We start with an 86-residue minibinder whose first strand lies alongside a strand of its target, a bacterial Type I restriction enzyme R protein N-terminal domain-containing protein. Every structure and outcome here is computed, and nothing has been measured.

The target sequence: MRATIFDPVRRKRVALTPEEDVRQQLIKMLSQERGYPLALMTCEFSIILNGRSFRGDLVIHSREGMPVMIAECKAPYIKLTRETFDQILTYNASLGVKHILLTNGRDTYFASLNVESGKFEYKSEIPDYNELSQK

The starting design: ELTEEELKEKKKALVEEAKKLQAEIAKELAKEAEAKGYDYAIILSPNSENVGGEDDFVVRVLILVIVRVGGKWKPWRTIRFHLRLQ

Here is the predicted structure of the unmutated complex.
């Protein structure tokens, strides 16, 4: 029998892969340590942007329903680079999502959109949920 | 009372029905946004789950349409629904 893990966002058991383990660790940290409501998270989402389709790993919504953070999770053996994260920032820039996160469970990149400059700024810490819509 | 196999097939059918409805609604919302001249994005999420254990199965669907007005993205249409087995 293959290993599985309960996913509280999708409310079902899913296959426990190295990438899924990273995703579940992130969900747990965000919900249990940073106050992110599970009900405002969506896994494995699709975005249609003016007729073009995109897929994503995890989106966090504001209480008003707007997507405010997109997170990309990789297996721990995938090396993360600044260049890879910059590509993810570029990919998501047209959506207007303020916070972008990339993690493999060992290293984490996080950036927030500075609305005045229109550019992403690297951050050393992930904010608590109540701080997401501030600034 | 349903067998495990019959229940599995009913759950699968419910997921497919939910996906079909989501696609139809998203298509209609896209047409409406295009007719109004909006620059838009649609966020789609189908999630399935057992509610109250194995006896109550739900497929939850989100359709969120955001539009760009004055350079800012704003929510324009939000449709949430679920289909329940039984």
């Amino acid at each position: 029998m293959r290993a599985t893990i309960f996913d509280p966002v999708r409310r079902k058991r899913v296959a426990l892969t190295p990438e899924e383990d990273v995703r579940q660790q992130l969900i747990k940290m965000l919900s249990q340590e940073r106050g992110y409501p599970l009900a405002l998270m969506t896994c494995e989402f699709s975005i249609i942007l003016n007729g073009r389709s995109f897929r994503g790993d995890l989106v966090i919504h504001s209480r008003e329903g707007m997507p405010v953070m997109i997170a990309e999770c990789k297996a721990p053996y995938i090396k993360l680079t600044r260049e890879t994260f910059d590509q993810i920032l570029t990919y998501n820039a047209s959506l207007g999502v303020k916070h972008i996160l990339l993690t493999n469970g060992r290293d984490t990149y996080f950036a927030s959109l500075n609305v005045e400059s229109g550019k992403f700024e690297y951050k050393s810490e992930i904010p608590d949920y109540n701080e997401l819509s501030q600034k | 009372e349903l067998t495990e196999e019959e229940l599995k097939e009913k759950k699968k059918a419910l997921v497919e029905e939910a996906k079909k409805l989501q696609a139809e609604i998203a298509k209609e919302l896209a047409k409406e946004a295009e007719a109004k001249g909006y620059d838009y994005a649609i966020i789609l999420s189908p999630n399935s789950e057992n509610v109250g254990g194995e006896d109550d199965f739900v497929v939850r669907v989100l359709i969120l349409v955001i539009v760009r007005v004055g350079g800012k993205w704003k929510p324009w249409r939000t449709i949430r629904f679920h289909l329940r087995l039984q």

Backbone hydrogen bonds join binder Tyr40, Ile42 and Leu44 to target Asn50, Ile48 and Ser46, respectively. Side chains from the binder's sheet rest on a largely hydrophobic surface beside this seam, and a binder loop reaches toward a basic patch, target Arg10 to Lys12.

Our first mutant changes Leu62 to Glu, in the binder's second strand, and predicted affinity falls. The leucine has no stable contact with the target, yet with glutamate the binder cannot be placed reliably. Perhaps a charge is unwelcome on this part of the sheet.

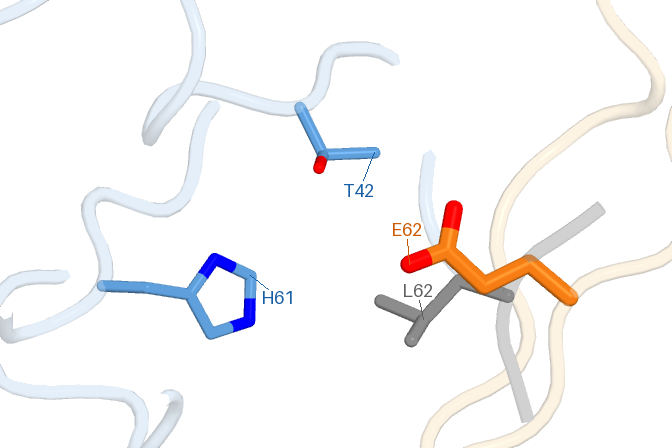
Leu62 to Glu, with the old side chain in gray, the new one in orange, and target Thr42 and His61 in blue. Here and below, any dashes link polar atoms that lie close in one sampled model; a bond that most other predictions lack is treated as absent in the text.

In the binder's loop, we try Ser48 to Tyr with Glu49 to Asp, and predicted affinity is about the same. Ser48 only grazes the basic patch, while Glu49 forms a salt bridge with target Arg11. The mutant's pose is uncertain, so we cannot tell whether the shorter aspartate preserves that bridge.

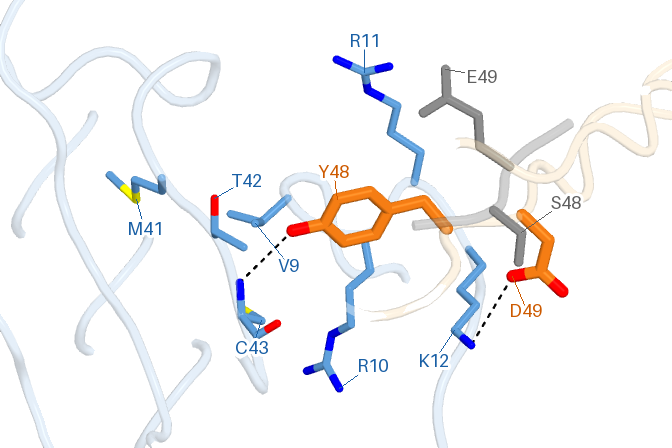
Ser48 to Tyr and Glu49 to Asp, near target Arg10, Arg11 and Lys12.

With Trp73 to Tyr, in the third strand, the design is expected to be a weaker binder. The tryptophan lies against target Leu49 and Leu95 and hydrogen bonds to the backbone of Ser94 and Leu95. Tyrosine may not reproduce that fit, though there is no dependable pose to check. We stay with the starting design.

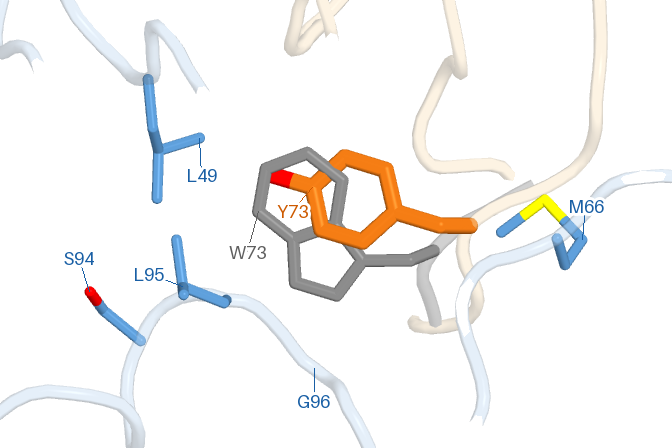
Trp73 to Tyr, beside target Leu49, Ser94 and Leu95.

Now take Ile43 to Trp, in the first strand. Predicted affinity rises. Isoleucine touches target Ile47 and Pro67; tryptophan keeps both and also reaches Phe45, Val59, Ile70 and Val97. Binder Leu64 settles against target Pro67 as well. The broad indole ring probably fills a hydrophobic pocket that isoleucine leaves partly empty. This becomes the best design so far.

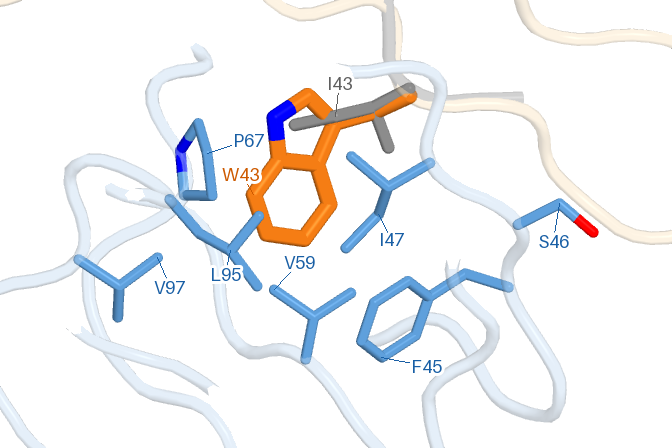
Ile43 to Trp, among target Phe45, Ile47, Val59, Pro67 and Val97.

On that background we change Pro75 to Ile, in the third strand, and the predicted effect is positive. Isoleucine retains proline's contact with target Met66 and adds Gly65. Elsewhere, binder Ala41 meets target Leu49, while binder Tyr40 and Leu44 lose some packing. A beta-branched residue generally suits a strand better than proline, which may contribute. We carry it forward.

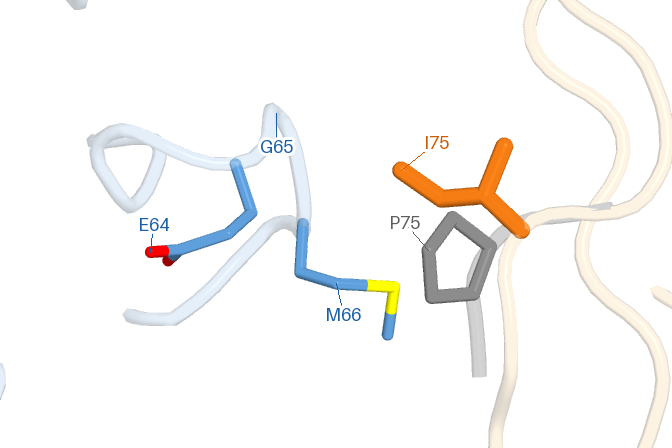
Pro75 to Ile, next to target Glu64, Gly65 and Met66.

Lys27 to Glu, in the binder's helix, leaves predicted affinity essentially unchanged. Neither side chain holds a contact with the target, which likely explains why reversing the charge matters little. We keep the lysine.

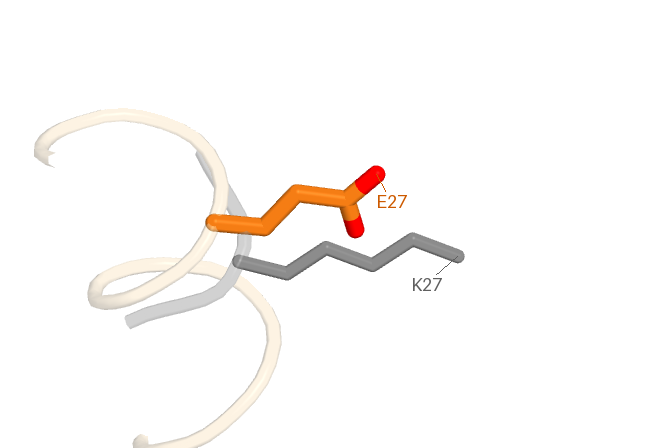
Lys27 to Glu, with no target residue close enough to show.

The next mutant pairs Ala41 to Met, in the first strand, with Ile75 to Tyr, and the predicted effect is neutral. Methionine extends beyond target Leu49 to Ile47 and Leu95, while tyrosine holds Met66 but gives up Gly65. Gains and losses may cancel, but we cannot separate them, and neither replacement is kept.

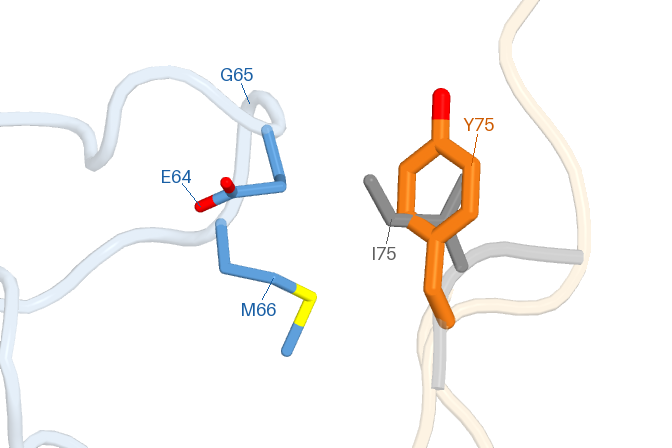
Ile75 to Tyr, near target Gly65 and Met66.

When we combine Trp43 to Met with Ser48 to Tyr, predicted affinity is much lower. No trustworthy pose emerges. Removing the tryptophan from its pocket is a natural suspect, since the serine hardly meets the target, but this pair alone cannot assign the blame.

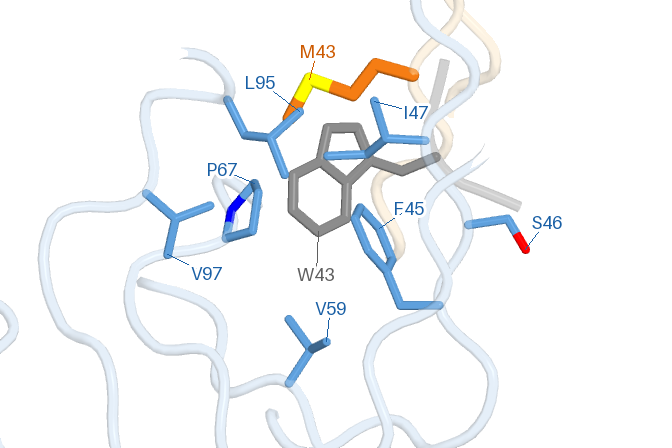
Trp43 to Met, with target Phe45, Ile47, Val59 and Pro67.

What about Ser48 to Glu? Predicted affinity holds level. Where serine brushes target Arg10 and Arg11, glutamate makes a salt bridge with Lys12. Such bridges often gain little when water competes for the charges, which may be the case here. The serine stays.

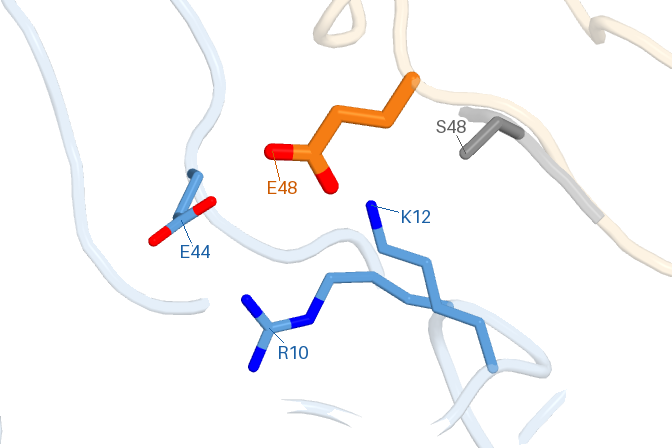
Ser48 to Glu, near target Arg10, Lys12 and Glu44.

Next come Ser48 to Tyr and Trp73 to Arg together, and this mutant is expected to be a stronger binder. Tyrosine turns a glancing contact into packing against target Arg10 and Thr42. Binder Trp73 by now touches only target Gly96; arginine keeps that contact, hydrogen bonds to the Gly96 backbone and reaches Met66. Binder Ile66 gains target Pro67, while binder Trp43 loses target Ile70. Either replacement could be responsible, and both enter the best design so far.

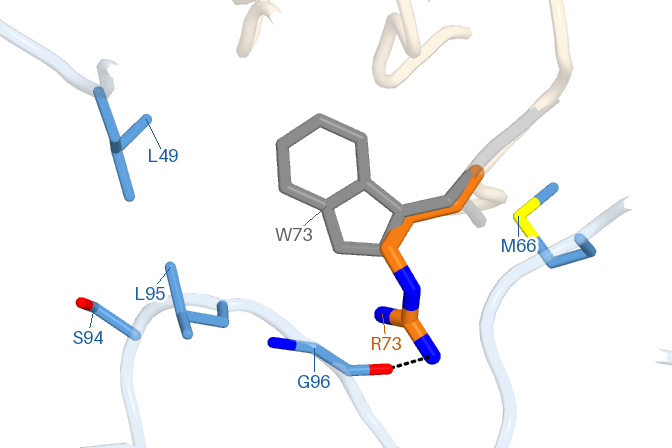
Trp73 to Arg, beside target Met66, Leu95 and Gly96.

From there, we change Trp43 to Leu, and predicted affinity falls. Leucine still meets target Phe45 and Val59 but no longer reaches Ile47, Pro67 or Val97. It appears too small to span the pocket.

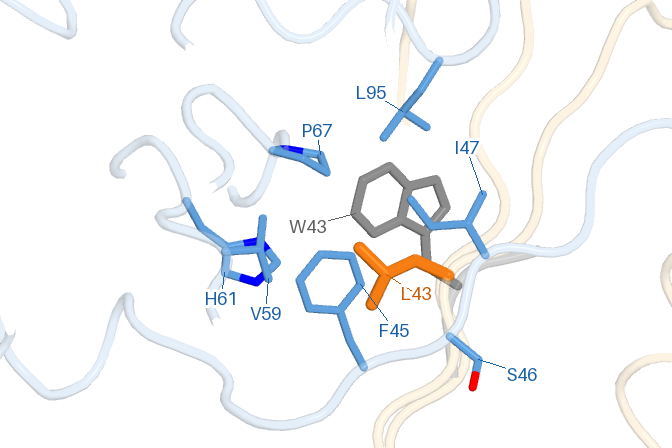
Trp43 to Leu, among target Phe45, Ile47, Val59 and Pro67.

For Trp43 to Met on its own, the predicted effect is strongly negative. Methionine keeps target Phe45, Ile47 and Val59, but trades Pro67 and Val97 for the more polar Thr42 and His61. Binder Ser45 and Leu62 also lose touch with target Phe45. A flexible chain seems a poor substitute for a broad, rigid ring, even with plenty of neighbours.

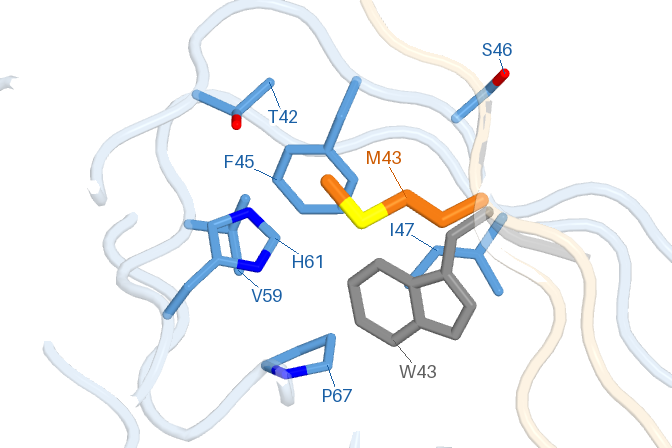
Trp43 to Met, with target Thr42, Phe45, Ile47, Val59 and His61.

With Leu44 to Met in the first strand and Ile66 to Leu in the second, predicted affinity is lower. Methionine preserves the backbone bond to target Ser46 and adds contact with Ile48, and leucine covers Met66 and Pro67 as isoleucine does. However, binder Arg73 loses its hold on target Gly96. That may contribute, though we cannot say which replacement causes it.

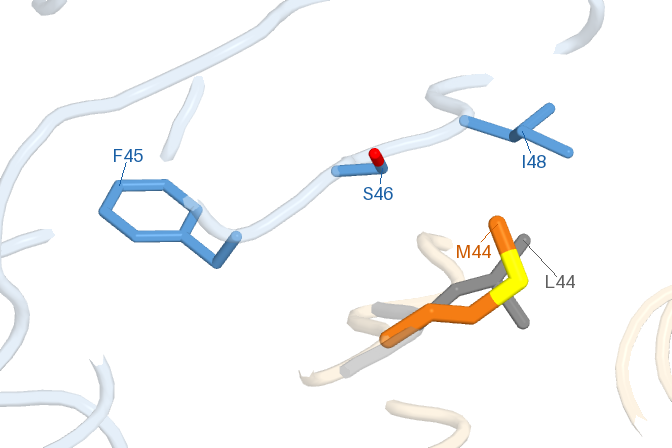
Leu44 to Met, alongside target Phe45, Ser46 and Ile48.

Changing Leu64 to Phe, in the second strand, makes predicted affinity fall sharply. Leucine sits on target Pro67, whereas phenylalanine meets His61 instead, and binder Leu62 loses target Phe45. The ring may be too bulky for the space beside binder Trp43.

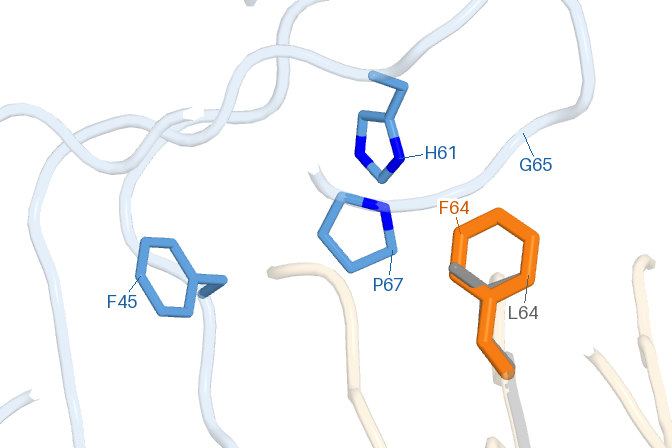
Leu64 to Phe, near target Phe45, His61 and Pro67.

For Arg73 to Phe, the predicted effect is neutral. Phenylalanine cannot make the hydrogen bond to target Gly96, but it still touches Met66 and Gly96 and adds Leu95. Hydrophobic contact may make up for the lost bond. We retain arginine.

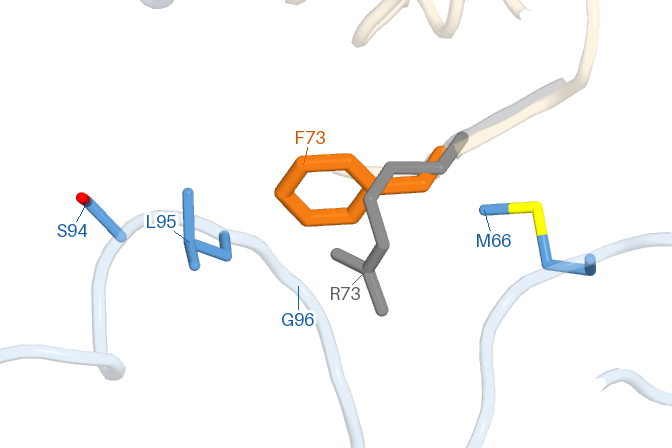
Arg73 to Phe, beside target Met66, Leu95 and Gly96.

The Ala41 to Tyr mutant is expected to be a weaker binder. Tyrosine keeps alanine's contact with target Leu49, and it both leans on Leu95 and hydrogen bonds to its backbone. These contacts look favourable and do not explain the result.

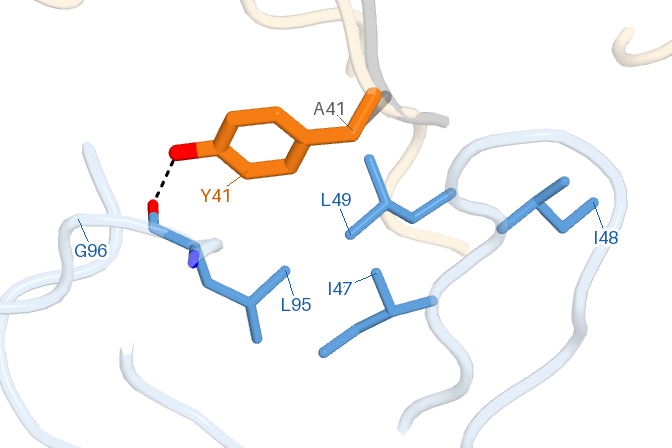
Ala41 to Tyr, with target Ile47, Leu49 and Leu95.

With Leu44 to Phe, predicted affinity hardly moves. The backbone bond to target Ser46 persists, and the ring adds packing against Ser46 and Ile48. That extra contact apparently buys little, and leucine remains.

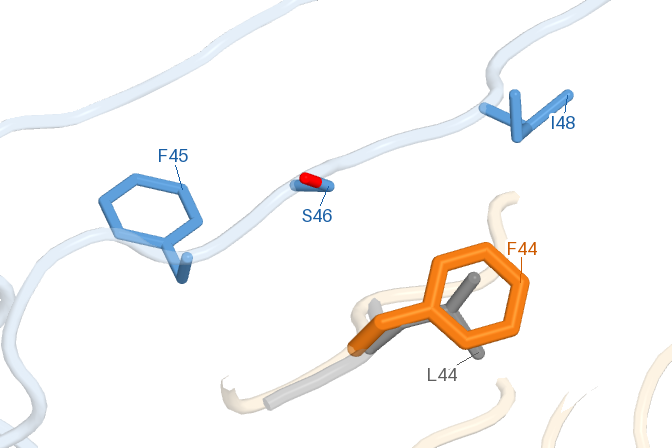
Leu44 to Phe, alongside target Phe45, Ser46 and Ile48.

Back in the binder's helix, we change Ala33 to Leu, and predicted affinity is much higher. Neither residue makes a lasting contact with the target. Instead, binder Asp39 gains a hydrogen bond to target Asn50, and binder Tyr40 recovers the backbone bonds to Asn50 seen in the starting design, while binder Ala41 and Leu62 lose contacts. Leucine may improve the binder's internal packing and so position the start of its first strand. We keep it.

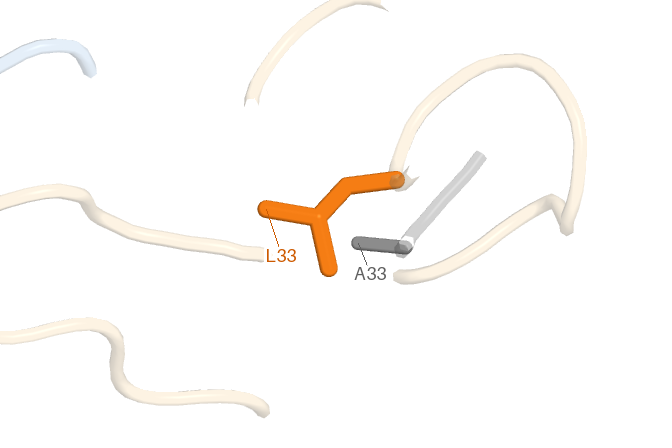
Ala33 to Leu, with no target residue near enough to appear.

That gives us the best design overall, carrying Ala33 to Leu, Ile43 to Trp, Ser48 to Tyr, Trp73 to Arg and Pro75 to Ile. Its interface is modelled with confidence, and its predicted affinity is far higher than that of the starting design.

The final sequence: ELTEEELKEKKKALVEEAKKLQAEIAKELAKELEAKGYDYAIWLSPNYENVGGEDDFVVRVLILVIVRVGGKRKIWRTIRFHLRLQ

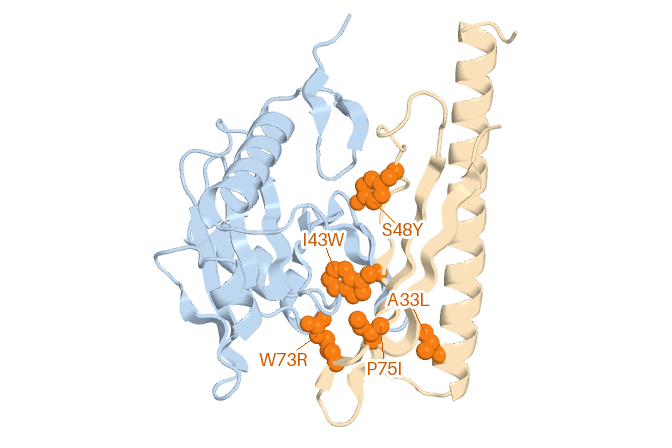
The whole final complex, with the target in pale blue, the binder in pale orange, and side chains that differ from the start as orange spheres.

So what does this target want? The predictions favour a binder strand paired through positions 40, 42 and 44 with the target backbone from Ser46 to Asn50, with tryptophan at 43 filling the pocket around target Phe45, Ile47 and Val59. They favour aliphatic side chains, binder Leu64, Ile66 and Ile75, over the target loop from Gly65 to Pro67, and leucine at binder position 33, probably as indirect support. Binder Tyr48 and Arg73 are favoured as a pair, with phenylalanine doing about as well at 73.

On the binder, the predictions argue against smaller side chains at 43, phenylalanine at 64, glutamate at 62, tyrosine at 41 and, at least in the starting design, tyrosine at 73. Extra contacts from binder positions 41 and 44, or a salt bridge from 48, bring no predicted gain in these mutants, so touching more of the target is not enough on its own.